# Editing a nanobody against a DUF7455 domain

The target is a DUF7455 domain-containing protein from the Terrabacteria group.

Target sequence: MSMTTTHSPSETATAPELSSLDRCDSCGAQAYVRVRLQSGELFFCGHHASEVKLALAETAMEWLDETDRLIADESI

Starting nanobody binder, numbered sequentially along the chain: QVQLQESGGGLVQAGGSLRLSCAASGNISELYRMGWYRQAPGKEREFVAAITRFGRTNYADSVKGRFTISRDNAKNTVYLQMNSLKPEDTAVYYCASTVFGYWGQGTQVTVSS

Modelled complex:
């Protein structure tokens, strides 16, 4: 095993679609999840996304889940 | 529990206007997006308009430009201003918060030609 230098672990980093301006529709904290319904969109923090996921399972057309940003921050 | 109560329905001539109100009470922390759905006789219930707690709106294509939804968070009340009404708008209008399935009892809107 050599330290021959560079190793570049590949991370599929994409620019976040959600920012601190996006607020959880339950509590007002920063949203990390956006749920697209036929009738529009809802935004949730990680906690409230988990609380409503079952209730929205049959109506959600798209789940944008950026909660991995919390896990990535913690790994630093 | 959340209770939703609609008001403001009625009979109106085509081209006229009505304003619906939906007052919410109870555990209002479970209200996320509130809106209006309608069901005409013999048809499936359809989305009309919705507004989030922070003012983001969505409208069905059939009502864009004619209906305006608004929300007064201090009063926990959502309004639907319906202008340029057509006979095709005749339906029972339901106030709803669809995350947890809260629905009002409905209010009849009848638009005569």
């Amino acid at each position: 095993m050599s330290m021959t230098t560079t190793h570049s672990p590949s991370e599929t980093a994409t620019a976040p679609e959600l920012s601190s301006l996006d607020r959880c529709d339950s509590c007002g904290a920063q949203a990390y999840v956006r749920v697209r319904l036929q009738s529009g969109e809802l935004f949730f923090c990680g906690h409230h996304a988990s609380e409503v996921k079952l209730a929205l399972a049959e109506t959600a057309m798209e789940w944008l889940d950026e909660t991995d940003r919390l896990i990535a921050d913690e790994s630093i | 529990q959340v209770q939703l109560q609609e008001s403001g329905g009625g009979l109106v001539q085509a081209g006229g206007s009505l304003r619906l109100s939906c007052a919410a009470s109870g555990n209002i922390s479970e209200l996320y997006r509130m809106g209006w759905y309608r069901q005409a006789p013999g048809k499936e219930r359809e989305f009309v308009a919705a507004i989030t707690r922070f003012g983001r709106t969505n409208y069905a294509d059939s009502v864009k430009g004619r209906f305006t939804i608004s929300r007064d968070n201090a009063k926990n009340t959502v309004y639907l201003q319906m202008n340029s009404l057509k006979p095709e708008d005749t339906a029972v209008y339901y106030c709803a918060s669809t995350v947890f399935g809260y629905w009002g009892q409905g209010t009849q809107v009848t638009v005569s030609s």

Every structure and every change in binding here comes from computation, not measurement.

## Mutant 1

How does Tyr32Ser+Arg53Ser rate: helpful, harmful or neutral?

Result: Harmful, as predicted. In the starting binder, CDR1 Tyr32 rests against target Ser26, Phe44 and Val52, while CDR2 Arg53 hydrogen-bonds to the target's Ser26 backbone. The mutant has no reliable pose. Two short serines may reach too little of this surface.

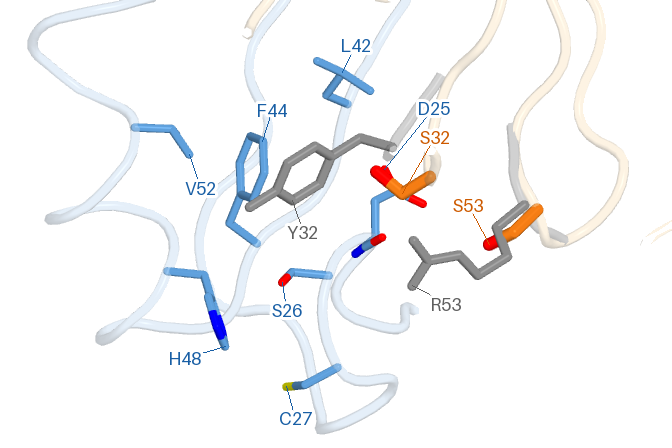
Tyr32Ser+Arg53Ser laid onto the parent's pose near target Ser26, Phe44 and Val52, with old side chains gray, new ones orange and target residues blue. These views use one predicted model apiece and draw its polar contacts as dashes; some don't hold up in repeat predictions, and the text doesn't count them.

## Mutant 2

What does Leu31Thr+Tyr32Lys do to binding?

Result: Predicted binding weakens, and the mutant cannot be placed with confidence. Binder Leu31 has no consistent target contact to lose, so suspicion falls on Lys32, a charge beside nonpolar target Phe44 and Val52.

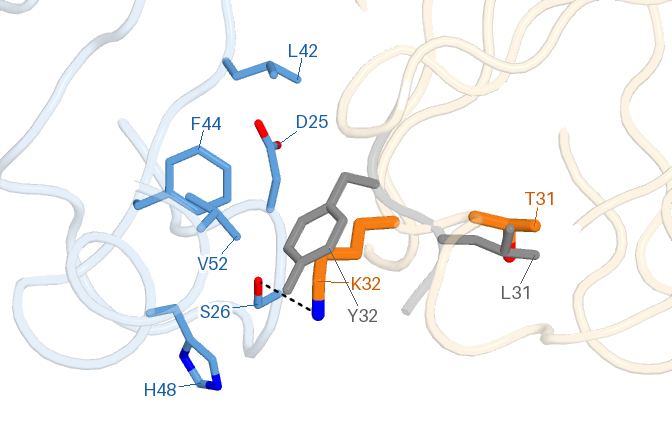
Leu31Thr+Tyr32Lys near target Ser26, Phe44 and Val52.

## Mutant 3

Will the Arg33Asp mutant bind worse?

Result: No, it is predicted to bind far better. In CDR1, Arg33 lies against target Ser39 and Leu42 and hydrogen-bonds to both the side chain and backbone of Ser39. Asp33 keeps only the side-chain bond, but binder Phe47 gains target Gln38, and binder Asn58 bonds to the Ser39 backbone. A shorter residue may let this target loop settle closer. This mutant becomes the parent sequence.

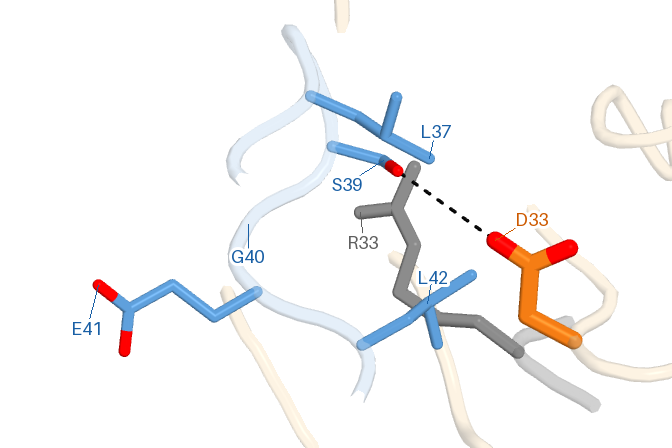
Arg33Asp beside target Ser39 and Leu42.

## Mutant 4

Where does Ala50Asn+Val99Asp stand relative to the parent sequence?

Result: Far behind in predicted binding, with no dependable pose. Binder Ala50 in CDR2 only grazes target Ser39, whereas Val99 in CDR3 nestles against target Val52 and Leu56. Burying a carboxylate there is probably costly, though Asn50 may contribute.

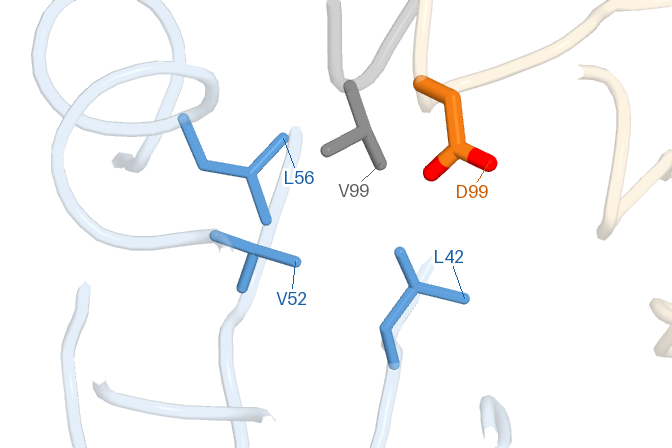
Val99Asp near target Leu42, Val52 and Leu56.

## Mutant 5

After Arg53Ser+Arg56His, how well should the nanobody bind?

Result: Probably less well. Binder Ser53 trades the backbone bond to target Ser26 for one to Asp25. In CDR2, Arg56 forms a salt bridge with target Asp25, bonds to the Glu41 backbone and leans on Phe43. His56 holds none of these, which is the likelier cause.

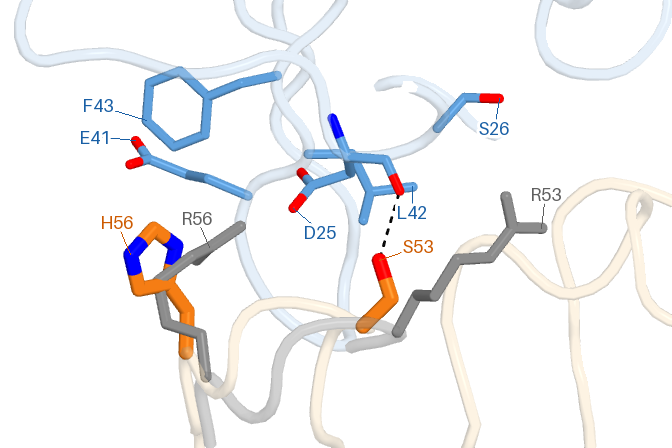
Arg53Ser+Arg56His near target Asp25, Ser26, Glu41 and Phe43.

## Mutant 6

Does Arg53Leu help, hurt or make no difference?

Result: It is about neutral in the prediction. Binder Leu53 loses the backbone bond and merely brushes target Asp25 and Ser26, while binder Tyr32 gains a hydrogen bond to target Glu51. The lost bond seems dispensable or compensated. The parent sequence stays.

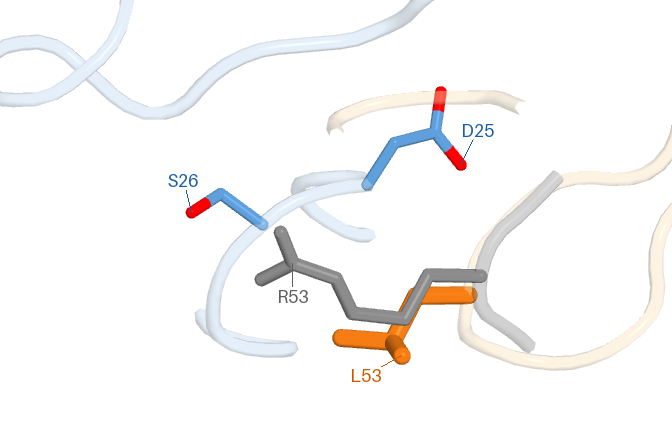
Arg53Leu beside target Asp25 and Ser26.

## Mutant 7

What consequence does Tyr32His+Arg56Lys have for binding?

Result: Binding is expected to weaken. Binder His32 keeps target Ser26 and Phe44 but loses Val52, which binder Phe100 picks up. Lys56 remains positive, yet loses the salt bridge and backbone bond and only skims target Glu41 and Phe43. Charge alone may not replace arginine's broad, hydrogen-bonding tip.

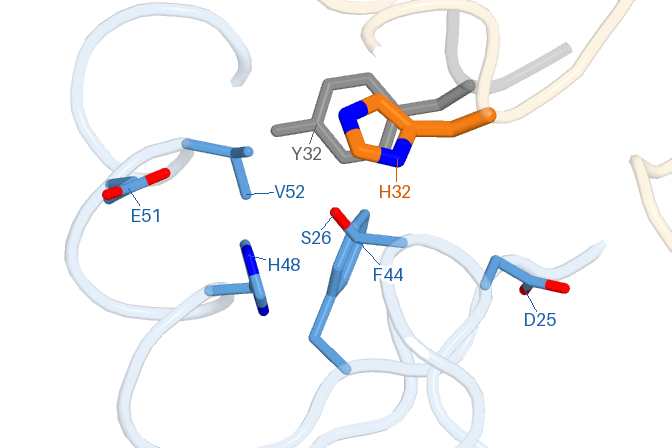
Tyr32His near target Ser26, Phe44 and Val52.

## Mutant 8

Is the Phe54Asn+Val99Ile mutant going to bind worse?

Result: Yes, worse by prediction. In CDR2, Phe54 covers target Asp25, Cys27 and Gly28; Asn54 instead hydrogen-bonds to Asp25 and the Arg23 backbone. Binder Ile99 adds target Leu42 to Val52 and Leu56. The new bonds may not repay the loss of the ring, since water competes for polar groups.

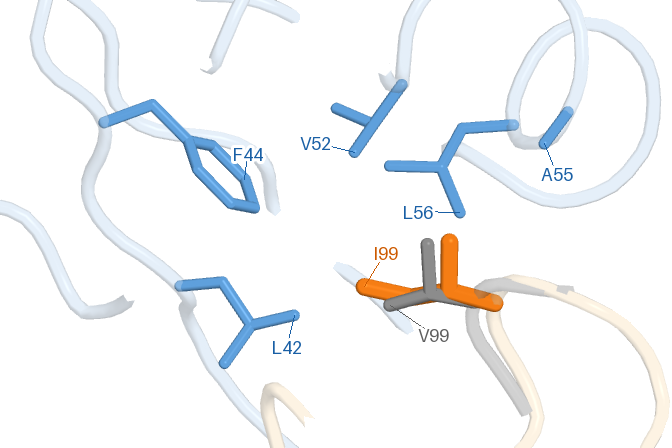
Val99Ile among target Leu42, Val52 and Leu56.

## Mutant 9

Where does Thr52Val+Phe100Trp fall against the parent sequence?

Result: About level in modelled binding. In the binder, CDR2 Val52 meets target Asp25 just as threonine does, and CDR3 Trp100 meets target Ala55 just as phenylalanine does. The larger ring finds no new partner, and neither edit is kept.

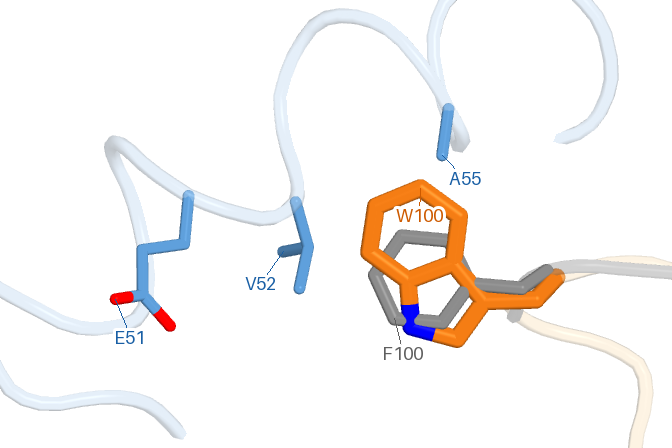
Phe100Trp near target Glu51, Val52 and Ala55.

## Mutant 10

How well does the nanobody bind after Tyr32Val+Val99Ile?

Result: Better, according to the prediction. Binder Val32 gives up target Ser26, Phe44 and Val52 and sits against Asp25. Ile99 again extends to target Leu42, and fuller nonpolar packing may explain the gain, although neither edit is tested alone. Both enter the parent sequence.

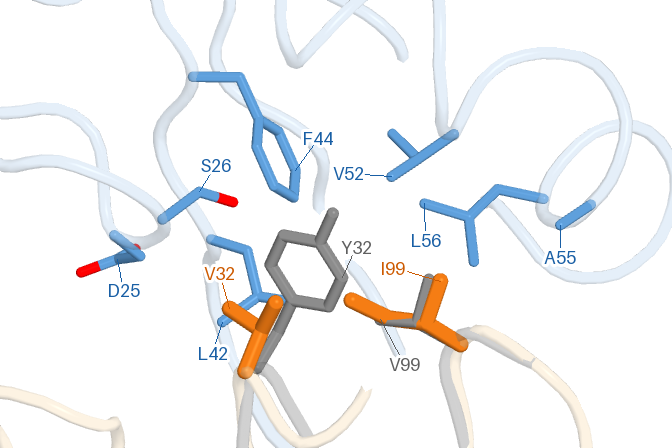
Tyr32Val+Val99Ile with target Asp25, Leu42, Val52 and Leu56.

## Mutant 11

Is Arg56Gly+Ile99Leu helpful, harmful or neutral?

Result: Very harmful to predicted binding, and no trustworthy pose emerges. Glycine leaves no side chain at binder position 56 to reach target Asp25, Glu41 or Phe43. Leu99 stays nonpolar but branches differently, and its share of the loss is unknown.

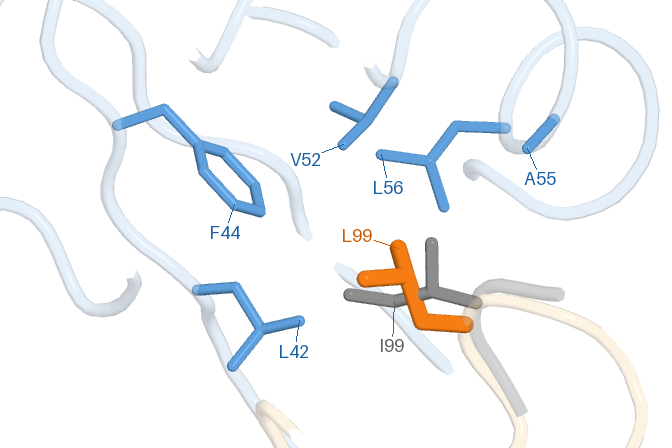
Ile99Leu near target Leu42, Val52 and Leu56.

## Mutant 12

What effect does Phe100Lys have on binding?

Result: Computed binding becomes weaker. Binder Phe100 lies against Ala55 on the target's helix, while Lys100 makes no lasting contact. A flat ring probably covers this small nonpolar residue better than a flexible, charged chain.

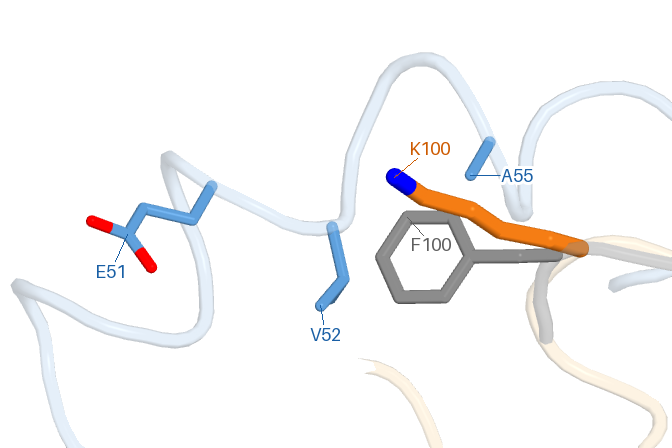
Phe100Lys near target Glu51, Val52 and Ala55.

## Mutant 13

Will Asn58Arg+Phe100Tyr make binding worse?

Result: No, it is predicted to improve. In CDR2, Arg58 keeps asparagine's bond to the target's Ser39 backbone, and binder Tyr100 keeps the ring against target Ala55. These unchanged contacts do not explain the gain. Both edits join the parent sequence.

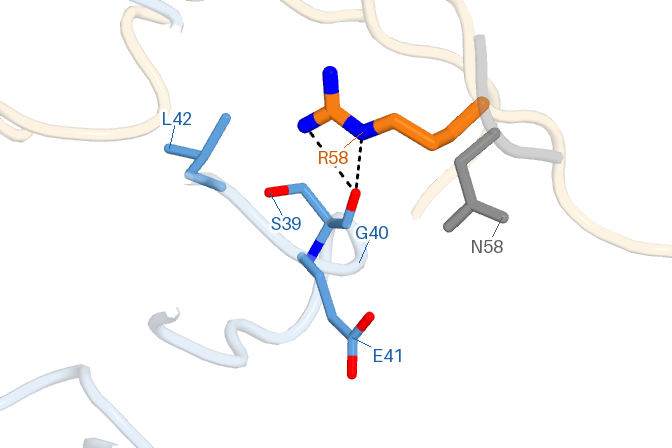
Asn58Arg beside target Ser39, Gly40 and Glu41.

## Mutant 14

Where does Asp33Leu stand relative to the parent sequence?

Result: Far behind, as modelled. Binder Asp33 now rests on target Leu42, and so does Leu33. Elsewhere, binder Arg58 gains target Gly40, but Phe47 loses target Gln38 and Ile99 loses target Phe44, a contact it has in the current parent. A bulkier, nonpolar residue seems to disturb its neighbours' fit.

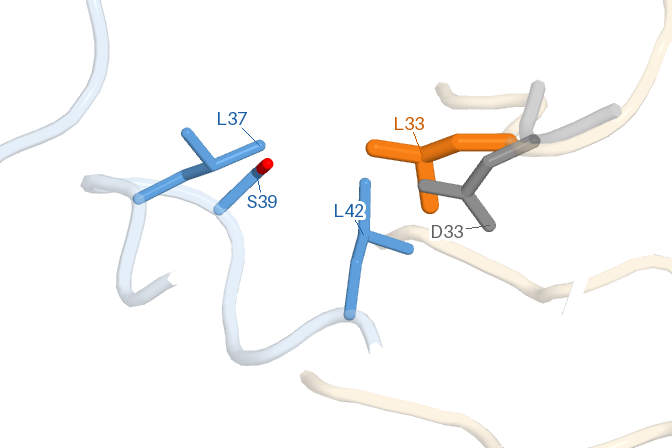
Asp33Leu near target Leu37, Ser39 and Leu42.

## Mutant 15

After Asp33Phe+Ile99Asp, how well should the nanobody bind?

Result: Probably far less well, and its placement is uncertain. Binder Phe33 brings a large ring to the site by target Leu42, while Asp99 puts a charge where isoleucine meets target Leu42, Phe44, Val52 and Leu56. Either could be responsible.

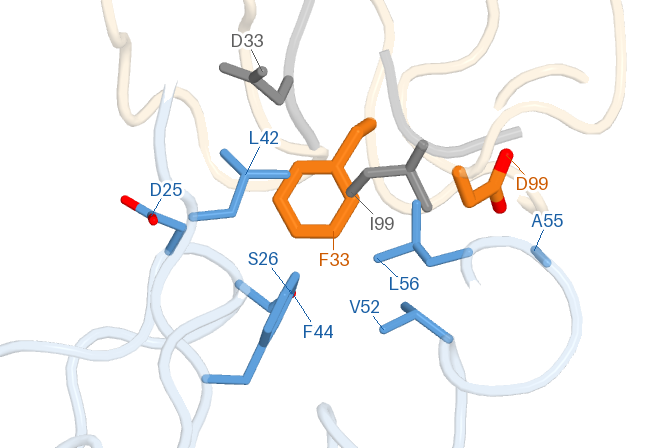
Asp33Phe+Ile99Asp near target Leu42, Phe44, Val52 and Leu56.

## Mutant 16

Does Asp33Tyr help, hurt or make no difference?

Result: It hurts predicted binding greatly. Binder Tyr33 touches more than aspartate does, reaching target Leu37, Ser39 and Leu42 and bonding to the Ser39 backbone. Yet, as with leucine, binder Arg58 gains target Gly40 while Phe47 loses target Gln38. Extra local contacts may come at the cost of the overall fit.

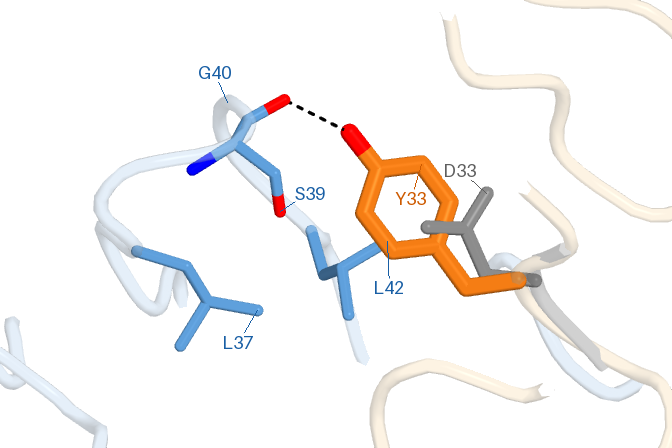
Asp33Tyr among target Leu37, Ser39 and Leu42.

## Mutant 17

What consequence does Arg56Tyr have for binding?

Result: Predicted binding becomes far weaker, with no credible pose. Tyrosine could in principle lie against target Phe43, but it cannot form a salt bridge with target Asp25. This lone edit supports the inference that binder Arg56 anchors the interface.

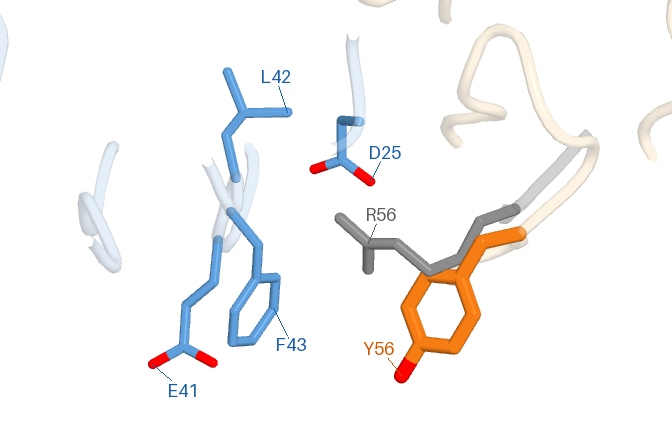
Arg56Tyr near target Asp25, Glu41 and Phe43.

## What does this target want?

The best design is mutant 13, which differs from the start by Tyr32Val+Arg33Asp+Asn58Arg+Val99Ile+Phe100Tyr. It is predicted to bind far better than the starting nanobody, with moderate confidence in the modelled interface.

Final sequence: QVQLQESGGGLVQAGGSLRLSCAASGNISELVDMGWYRQAPGKEREFVAAITRFGRTRYADSVKGRFTISRDNAKNTVYLQMNSLKPEDTAVYYCASTIYGYWGQGTQVTVSS

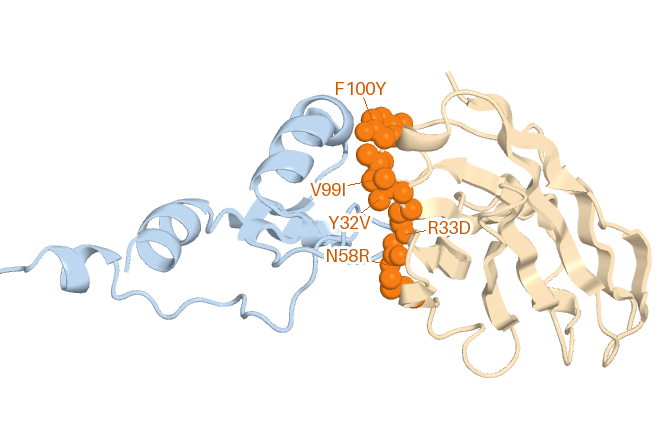
The final complex, with the target pale blue, the binder pale orange and side chains that differ from the start as orange spheres.

The predictions favor arginine at binder position 56, where it engages target Asp25, Glu41 and Phe43 together; every mutant that replaces it falls behind. At binder position 33, they favor short, acidic aspartate beside the target's Ser39 loop and Leu42. Arginine, leucine and tyrosine all fare far worse there.

They also favor nonpolar cover: isoleucine at binder position 99 against target Leu42, Phe44, Val52 and Leu56, an aromatic ring at 100 over target Ala55, and probably Phe54 over the target loop from Asp25 to Gly28. Binder Val32 and Arg58 belong to the best design, though each arrives with a second edit, and binder positions 52 and 53 show some tolerance.

The changes to avoid, on these predictions, are removing Arg56, adding bulk at 33, and placing a charge at 99 or 100, even when an edit appears to offer more contacts.